User: My target is the bacterial RNA-binding protein KhpA: MHIMVDYKEALANIARAIVDKPEEVRVTEKENTSAAITLELSVAPDDMGKVIGKHGRIAQAIRQIMRTASAGGKRIIVDIR

My starting nanobody is: QVQLQESGGGLVQPGGSLRLSCAASGFTLDYAEMSWVRQAPGEGREWVSSIVWNGGSTYYADSVKGRFTIARDNVKNTLYLLMDSLKSDDTAVYYCARASVKTQLPDSWGQGTQVTVSS

Predicted complex (target, then binder):
């Protein structure tokens, strides 16, 4: 059995490290096609600004981390709710 | 107001090359995730390529990898798609798009430029 990267749990852990209400963080796989995996990240409304960041910089950093984790794999799309 | 204007499309023979341009206004490309997306007749839109953050990493669909190059010029605020070794399957309207910070899906589009590859 190979250890597989659990993209949902990886994204959830990154978000939990950033927000004030980590217990409200949810990640679901919204879509999984041959070209891409779409993960939906949900956070408490008051935490949205922390995950997005000024000028979107936190969201872009999160997406870059997920791209690095998927190196050689499918494109990862992170839809933040 | 955010506006994107594509240009540079045209008719080309298989094996040929084209350079598409996308002039952006109302925002700067510096911190945007920008993409090229294409739509062939009767098909849905297909992601082609993206360039992210600070002229950083570039990404390509498998169907164009090694043949297409995405680039940007932050001084001219212009995105490019350099297309080499064109095939008939590359015939489509090509759109420049800016990704939503929230959804990572396009929130702004240009009007598109037609690329036709035929002998």
């Amino acid at each position: 059995m190979h250890i597989m990267v659990d993209y949902k749990e990886a994204l959830a852990n990154i978000a939990r490290a950033i927000v004030d209400k980590p217990e409200e963080v949810r990640v679901t796989e919204k879509e999984n096609t041959s070209a891409a995996i779409t993960l939906e990240l949900s956070v408490a409304p008051d935490d949205m600004g922390k995950v997005i960041g000024k000028h979107g910089r936190i969201a872009q950093a999160i997406r870059q981390i997920m791209r690095t984790a998927s190196a050689g794999g499918k494109r990862i799309i992170v839809d933040i709710r | 107001q955010v506006q994107l204007q594509e240009s540079g499309g045209g008719l080309v023979q298989p094996g040929g090359s084209l350079r598409l341009s996308c002039a952006a206004s109302g925002f700067t490309l510096d911190y945007a995730e920008m993409s090229w997306v294409r739509q062939a007749p009767g098909e849905g839109r297909e992601w082609v390529s993206s360039i992210v953050w600070n002229g950083g990493s570039t990404y390509y669909a498998d169907s164009v990898k090694g043949r297409f190059t995405i680039a940007r010029d932050n001084v001219k605020n212009t995105l490019y798609l350099l297309m080499d070794s064109l095939k008939s399957d590359d015939t489509a309207v090509y759109y420049c798009a800016r990704a939503s910070v929230k959804t990572q899906l396009p929130d702004s589009w240009g009007q598109g430029t037609q690329v036709t590859v035929s002998s």

How does it sit on the target?

Advisor: All structures and binding outcomes here are computed, not measured. Numbering is sequential along each chain, not by an antibody scheme.

The binder's CDR3, from V101 to L105, lies along the target's I77–I80 strand and reaches helix residues I52 and R63. Binder Y31, W53 and Y59 meet a helical surface bearing target R57, Q60, Q64 and R67. Binder E33 forms a salt bridge with target R67, and framework W47 rests against target R75.

User: Binder K102 hydrogen-bonds through its backbone to target R63 and I80. Does K102L favour complex formation?

Advisor: It is predicted to disfavour it strongly, with no reliable pose. Leucine could make the same backbone bonds, so those contacts don't explain the loss.

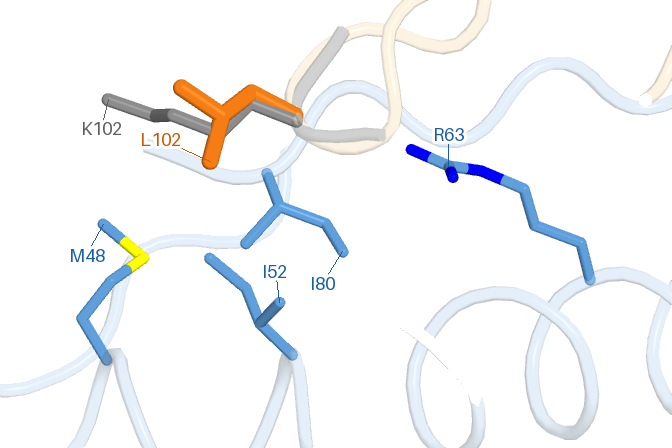
K102L near target M48, I52, R63 and I80, with the old side chain gray, the new one orange and target residues blue. Throughout, dashed lines are the polar contacts of just the one model drawn; the text goes by what most predictions agree on, which may be fewer bonds.

User: Binder S50 grazes target R75, T103 touches target D79, and Q104 contacts target R63, I77 and V78. Do S50V, T103N and Q104E together weaken or strengthen association?

Advisor: They greatly weaken predicted association. No convincing complex emerges, and the three effects can't be separated.

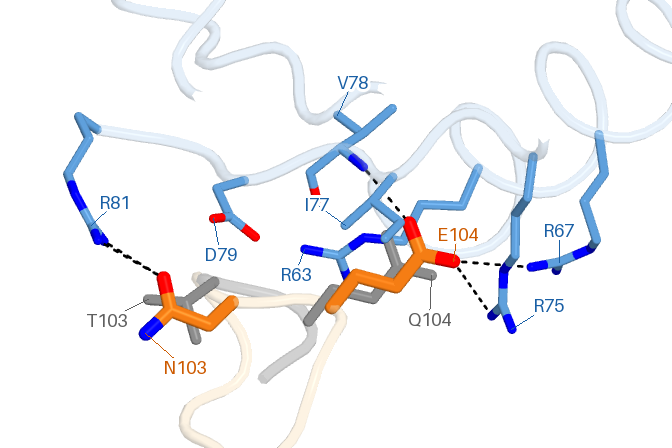
Q104E and T103N near target R63, I77, V78 and D79.

User: Binder Q104 hydrogen-bonds to target R63 and the V78 backbone. Would Q104L be preferred over the current lead?

Advisor: No, the starting design is predicted to bind far better. Leucine's side chain can't form those bonds, which may be why the variant finds no clear placement.

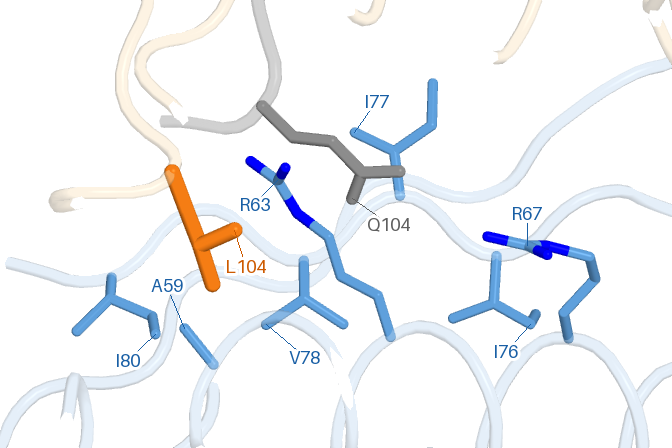
Q104L beside target R63, I77 and V78.

User: Would K102V, at the binder position backbone-bonded to target R63 and I80, mature affinity?

Advisor: No, computed affinity erodes sharply, and the pose is uncertain. Valine branches close to the backbone and might distort the loop.

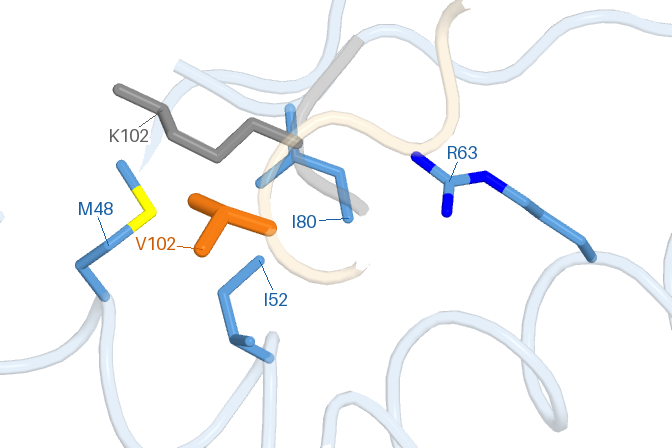
K102V overlaid on the earlier pose, near target I52, R63 and I80.

User: Binder W53 lies against target R57 and Q60, V101 touches target I52, and the V101 and K102 backbones bond to target R63. Is a variant with W53S, V101Q and K102H worth synthesizing for tighter binding?

Advisor: No, it is expected to bind far worse. It has no dependable pose, perhaps because two packing side chains go at once, though no substitution is isolated.

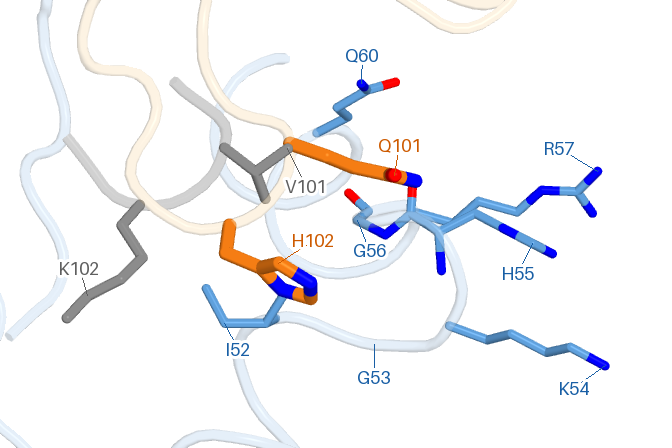
K102H and V101Q overlaid on the earlier pose, near target I52, G56 and R57.

User: Is complex formation favoured or disfavoured by V101K, replacing the binder valine against target I52?

Advisor: Heavily disfavoured in the prediction, with no settled arrangement. A long, charged lysine probably suits neither nonpolar I52 nor the target's nearby positive residues.

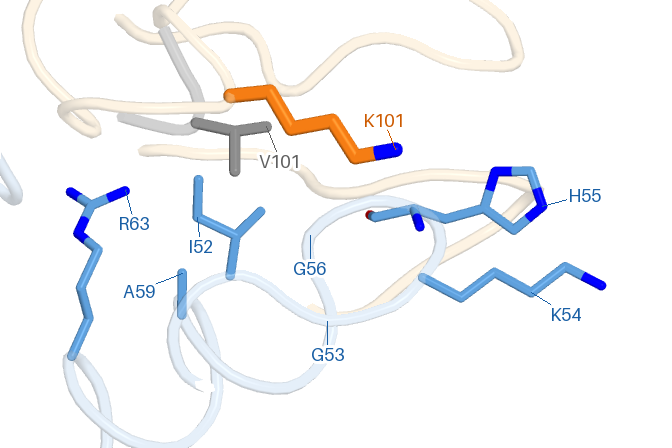
V101K near target I52, K54 and R63.

User: W53A removes the binder ring lying against target R57 and Q60. Does association weaken or strengthen?

Advisor: Modelled association weakens greatly, leaving no trustworthy pose. Alanine is probably too short to reach that helix.

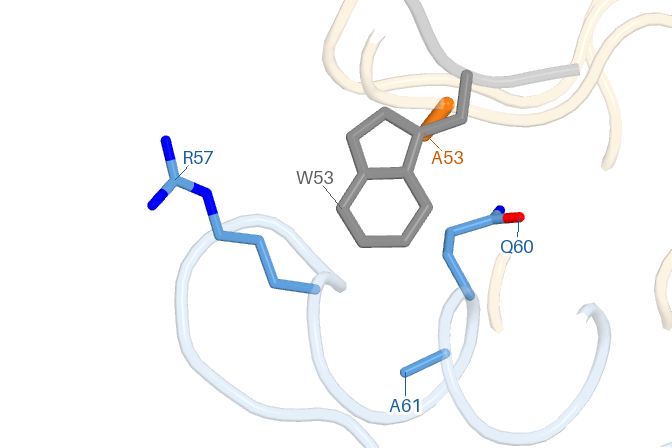
W53A beside target R57, Q60 and A61.

User: Would K102P be preferred over the current lead, whose lysine backbone bonds to target R63 and I80?

Advisor: No, the lead is predicted to bind far better. The variant's placement is unresolved; proline lacks a backbone NH and restricts the chain, which could spoil pairing with the target strand.

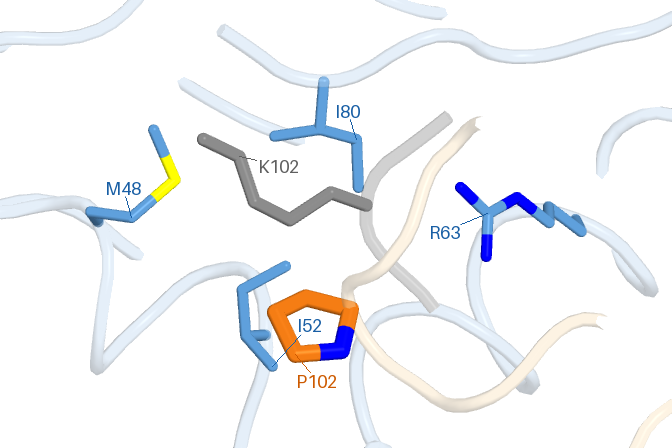
K102P overlaid on the earlier pose, near target R63 and I80.

User: Binder W53 meets target R57 and Q60, S57 brushes target Q64, and Q104 bonds to target R63 and V78. Would W53S, S57Q and Q104L mature affinity?

Advisor: No, predicted affinity falls steeply, with no credible pose. Q104L was damaging alone and may be enough to explain this.

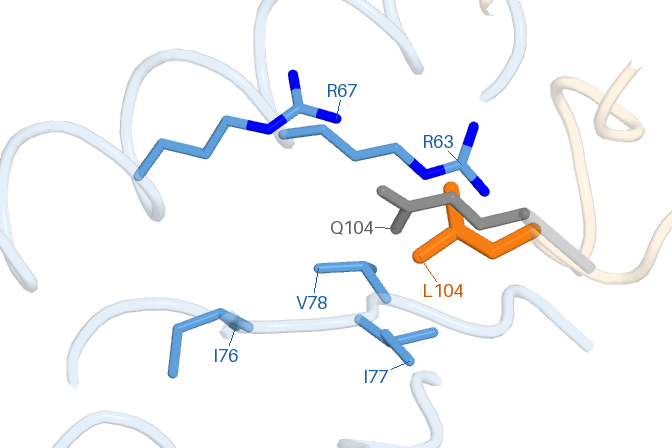
Q104L overlaid on the earlier pose, near target R63, I77 and V78.

User: Binder S57 skims target Q64, K102 bonds to target R63 and I80, and L105 rests on target I77. Is combining S57D, K102F and L105R worthwhile for tighter binding?

Advisor: Yes, likely so: predicted binding improves, and this variant becomes the current lead. Binder D57 hydrogen-bonds to target Q64. F102 keeps the backbone bonds and adds packing against target I52, while R105 forms a salt bridge with target E31 and a hydrogen bond to T38. A ring on a nonpolar patch and a matched charge pair both plausibly help, but no single substitution can take the credit.

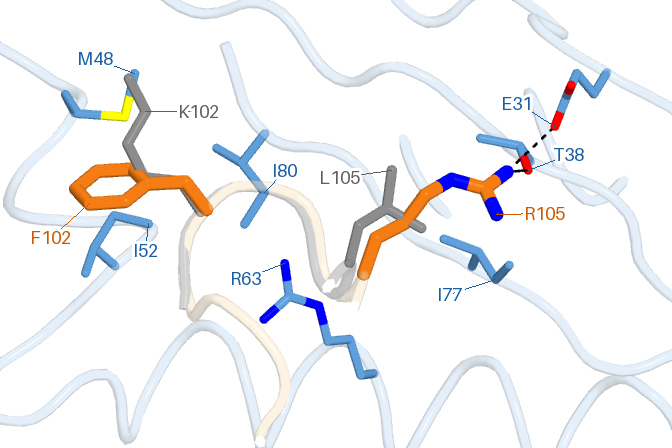
K102F and L105R with target E31, T38, M48 and I52.

User: Binder N54 has no stable target contact. Does N54S favour complex formation or disfavour it?

Advisor: Neither; predicted formation is about the same, and the lead keeps N54. Serine makes no lasting contact either, which probably explains the tolerance.

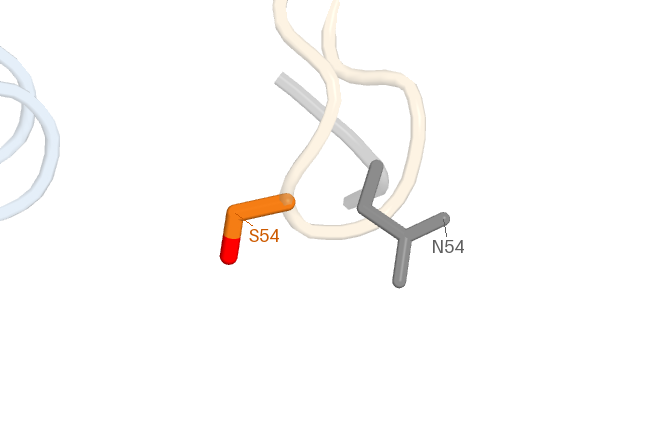
N54S, with no target residue close enough to draw.

User: Binder S50 grazes target R75, D57 bonds to target Q64, and Q104 bonds to target R63 and V78. How do S50K, D57T and Q104Y affect association?

Advisor: They weaken it severely in the prediction, and no reliable complex forms. Tyrosine may crowd the strand, or lysine may repel target R75, but neither is tested alone.

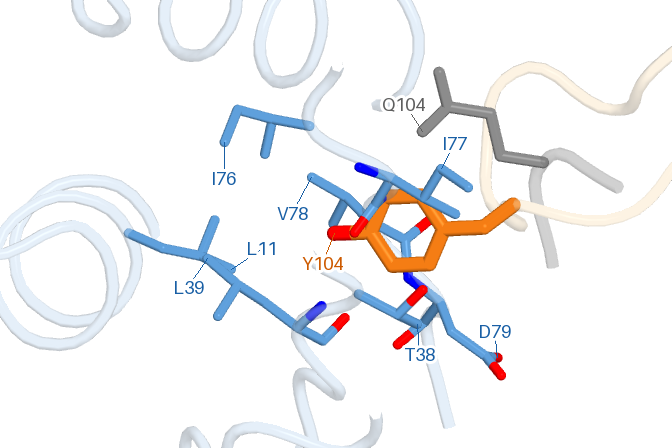
Q104Y overlaid on the earlier pose, near target I76, I77 and V78.

User: Binder G55 makes no persistent contact with the target. Would G55S be preferred over the current lead?

Advisor: No, the lead is expected to bind far better, and the variant lacks a clear pose. Contacts don't explain this; the loop may need a backbone shape that glycine adopts more easily.

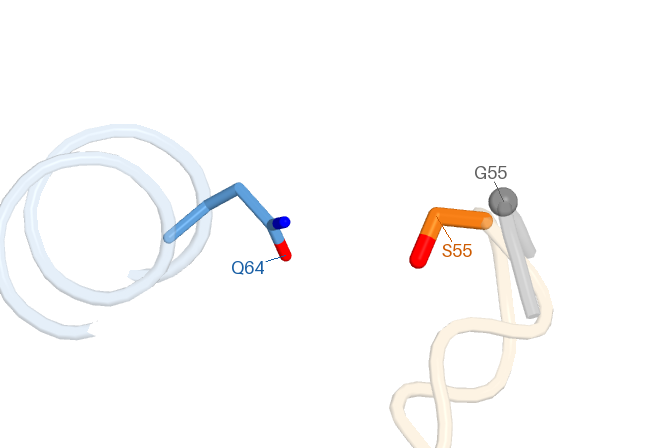
G55S overlaid on the earlier pose, near target Q64.

User: Would W53E, replacing the binder tryptophan against target R57 and Q60, count as affinity-maturing?

Advisor: Yes, predicted affinity rises greatly, and W53E joins the current lead. E53 still lies against target Q60, and binder S50 gains a hydrogen bond to target R75. The hydrogen bonds from binder D57 to target Q64 and binder R105 to target T38 disappear. Unlike alanine, glutamate may offer both reach and a charge suited to this arginine-rich surface, although it shows no salt bridge of its own.

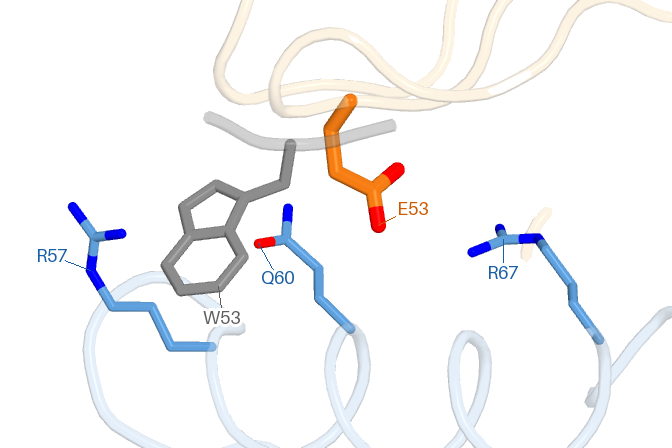
W53E near target R57, Q60 and R67.

User: Binder N54 now lightly touches target Q60. Is N54S worth synthesizing in this background?

Advisor: No, it is predicted to bind worse. Serine has no consistent target contact, and binder E33 loses its salt bridge with target R67. The same substitution was neutral beside W53, so its effect seems to depend on how the surrounding loop sits.

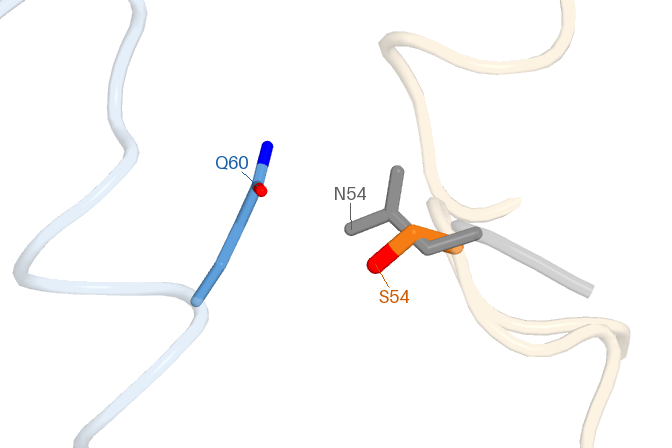
N54S near target Q60.

User: Binder V52 rests on target R67, E53 meets target Q60, and G55 has no regular partner. Do V52I, E53W and G55S favour complex formation?

Advisor: They strongly disfavour it in the model, leaving no convincing pose. Reversing W53E and adding the previously harmful G55S could both contribute; V52I's own effect is unknown.

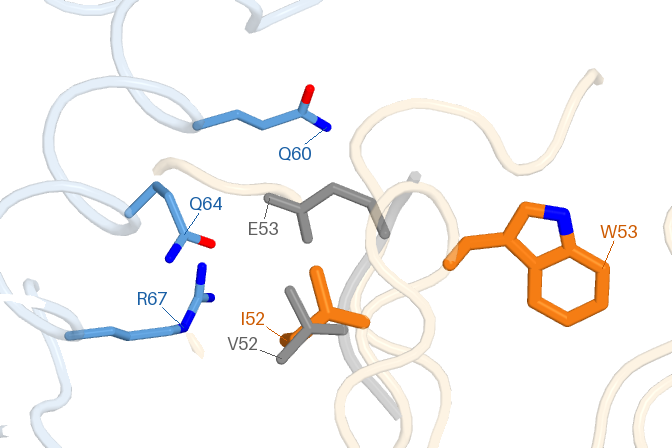
V52I and E53W overlaid on the earlier pose, near target Q60, Q64 and R67.

User: Which design comes out best overall?

Advisor: The one carrying W53E, S57D, K102F and L105R: QVQLQESGGGLVQPGGSLRLSCAASGFTLDYAEMSWVRQAPGEGREWVSSIVENGGDTYYADSVKGRFTIARDNVKNTLYLLMDSLKSDDTAVYYCARASVFTQRPDSWGQGTQVTVSS

It is predicted to bind far better than the start, with moderate confidence in its interface.

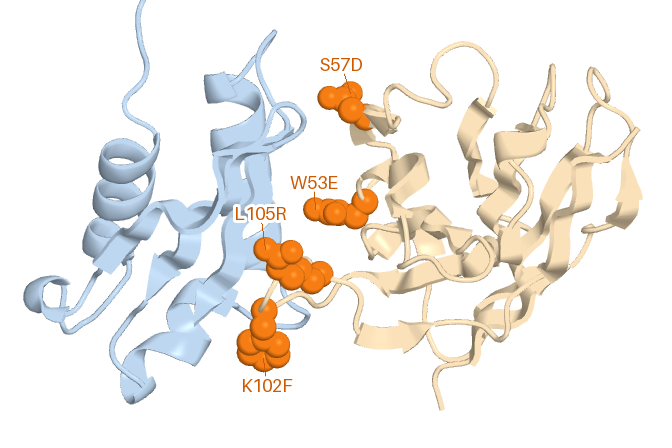
The final complex, with the target pale blue, the binder pale orange and side chains that differ from the start as orange spheres.

User: What does this target want from a binder?

Advisor: The predictions favour a CDR3 paired with the target's strand, with glutamine at 104 bonding to target R63 and V78, a compact valine at 101, and T103 against target D79. As part of one combined change, they also favour an aromatic F102 on target M48 and I52 and a positive R105 opposite target E31.

Elsewhere, they favour acidic side chains facing the basic surface: binder E33 bridges target R67 and R75, and E53 sits against target Q60. Binder W47, S50 and Y59 surround target R75, while V52 supports target R67. Binder D57 is retained, though its own value is unclear.

They argue against lysine at binder position 101, leucine, valine or proline at 102, replacing Q104, and trimming 53 to alanine. They also favour keeping G55 and, alongside E53, N54, despite how little either touches the target.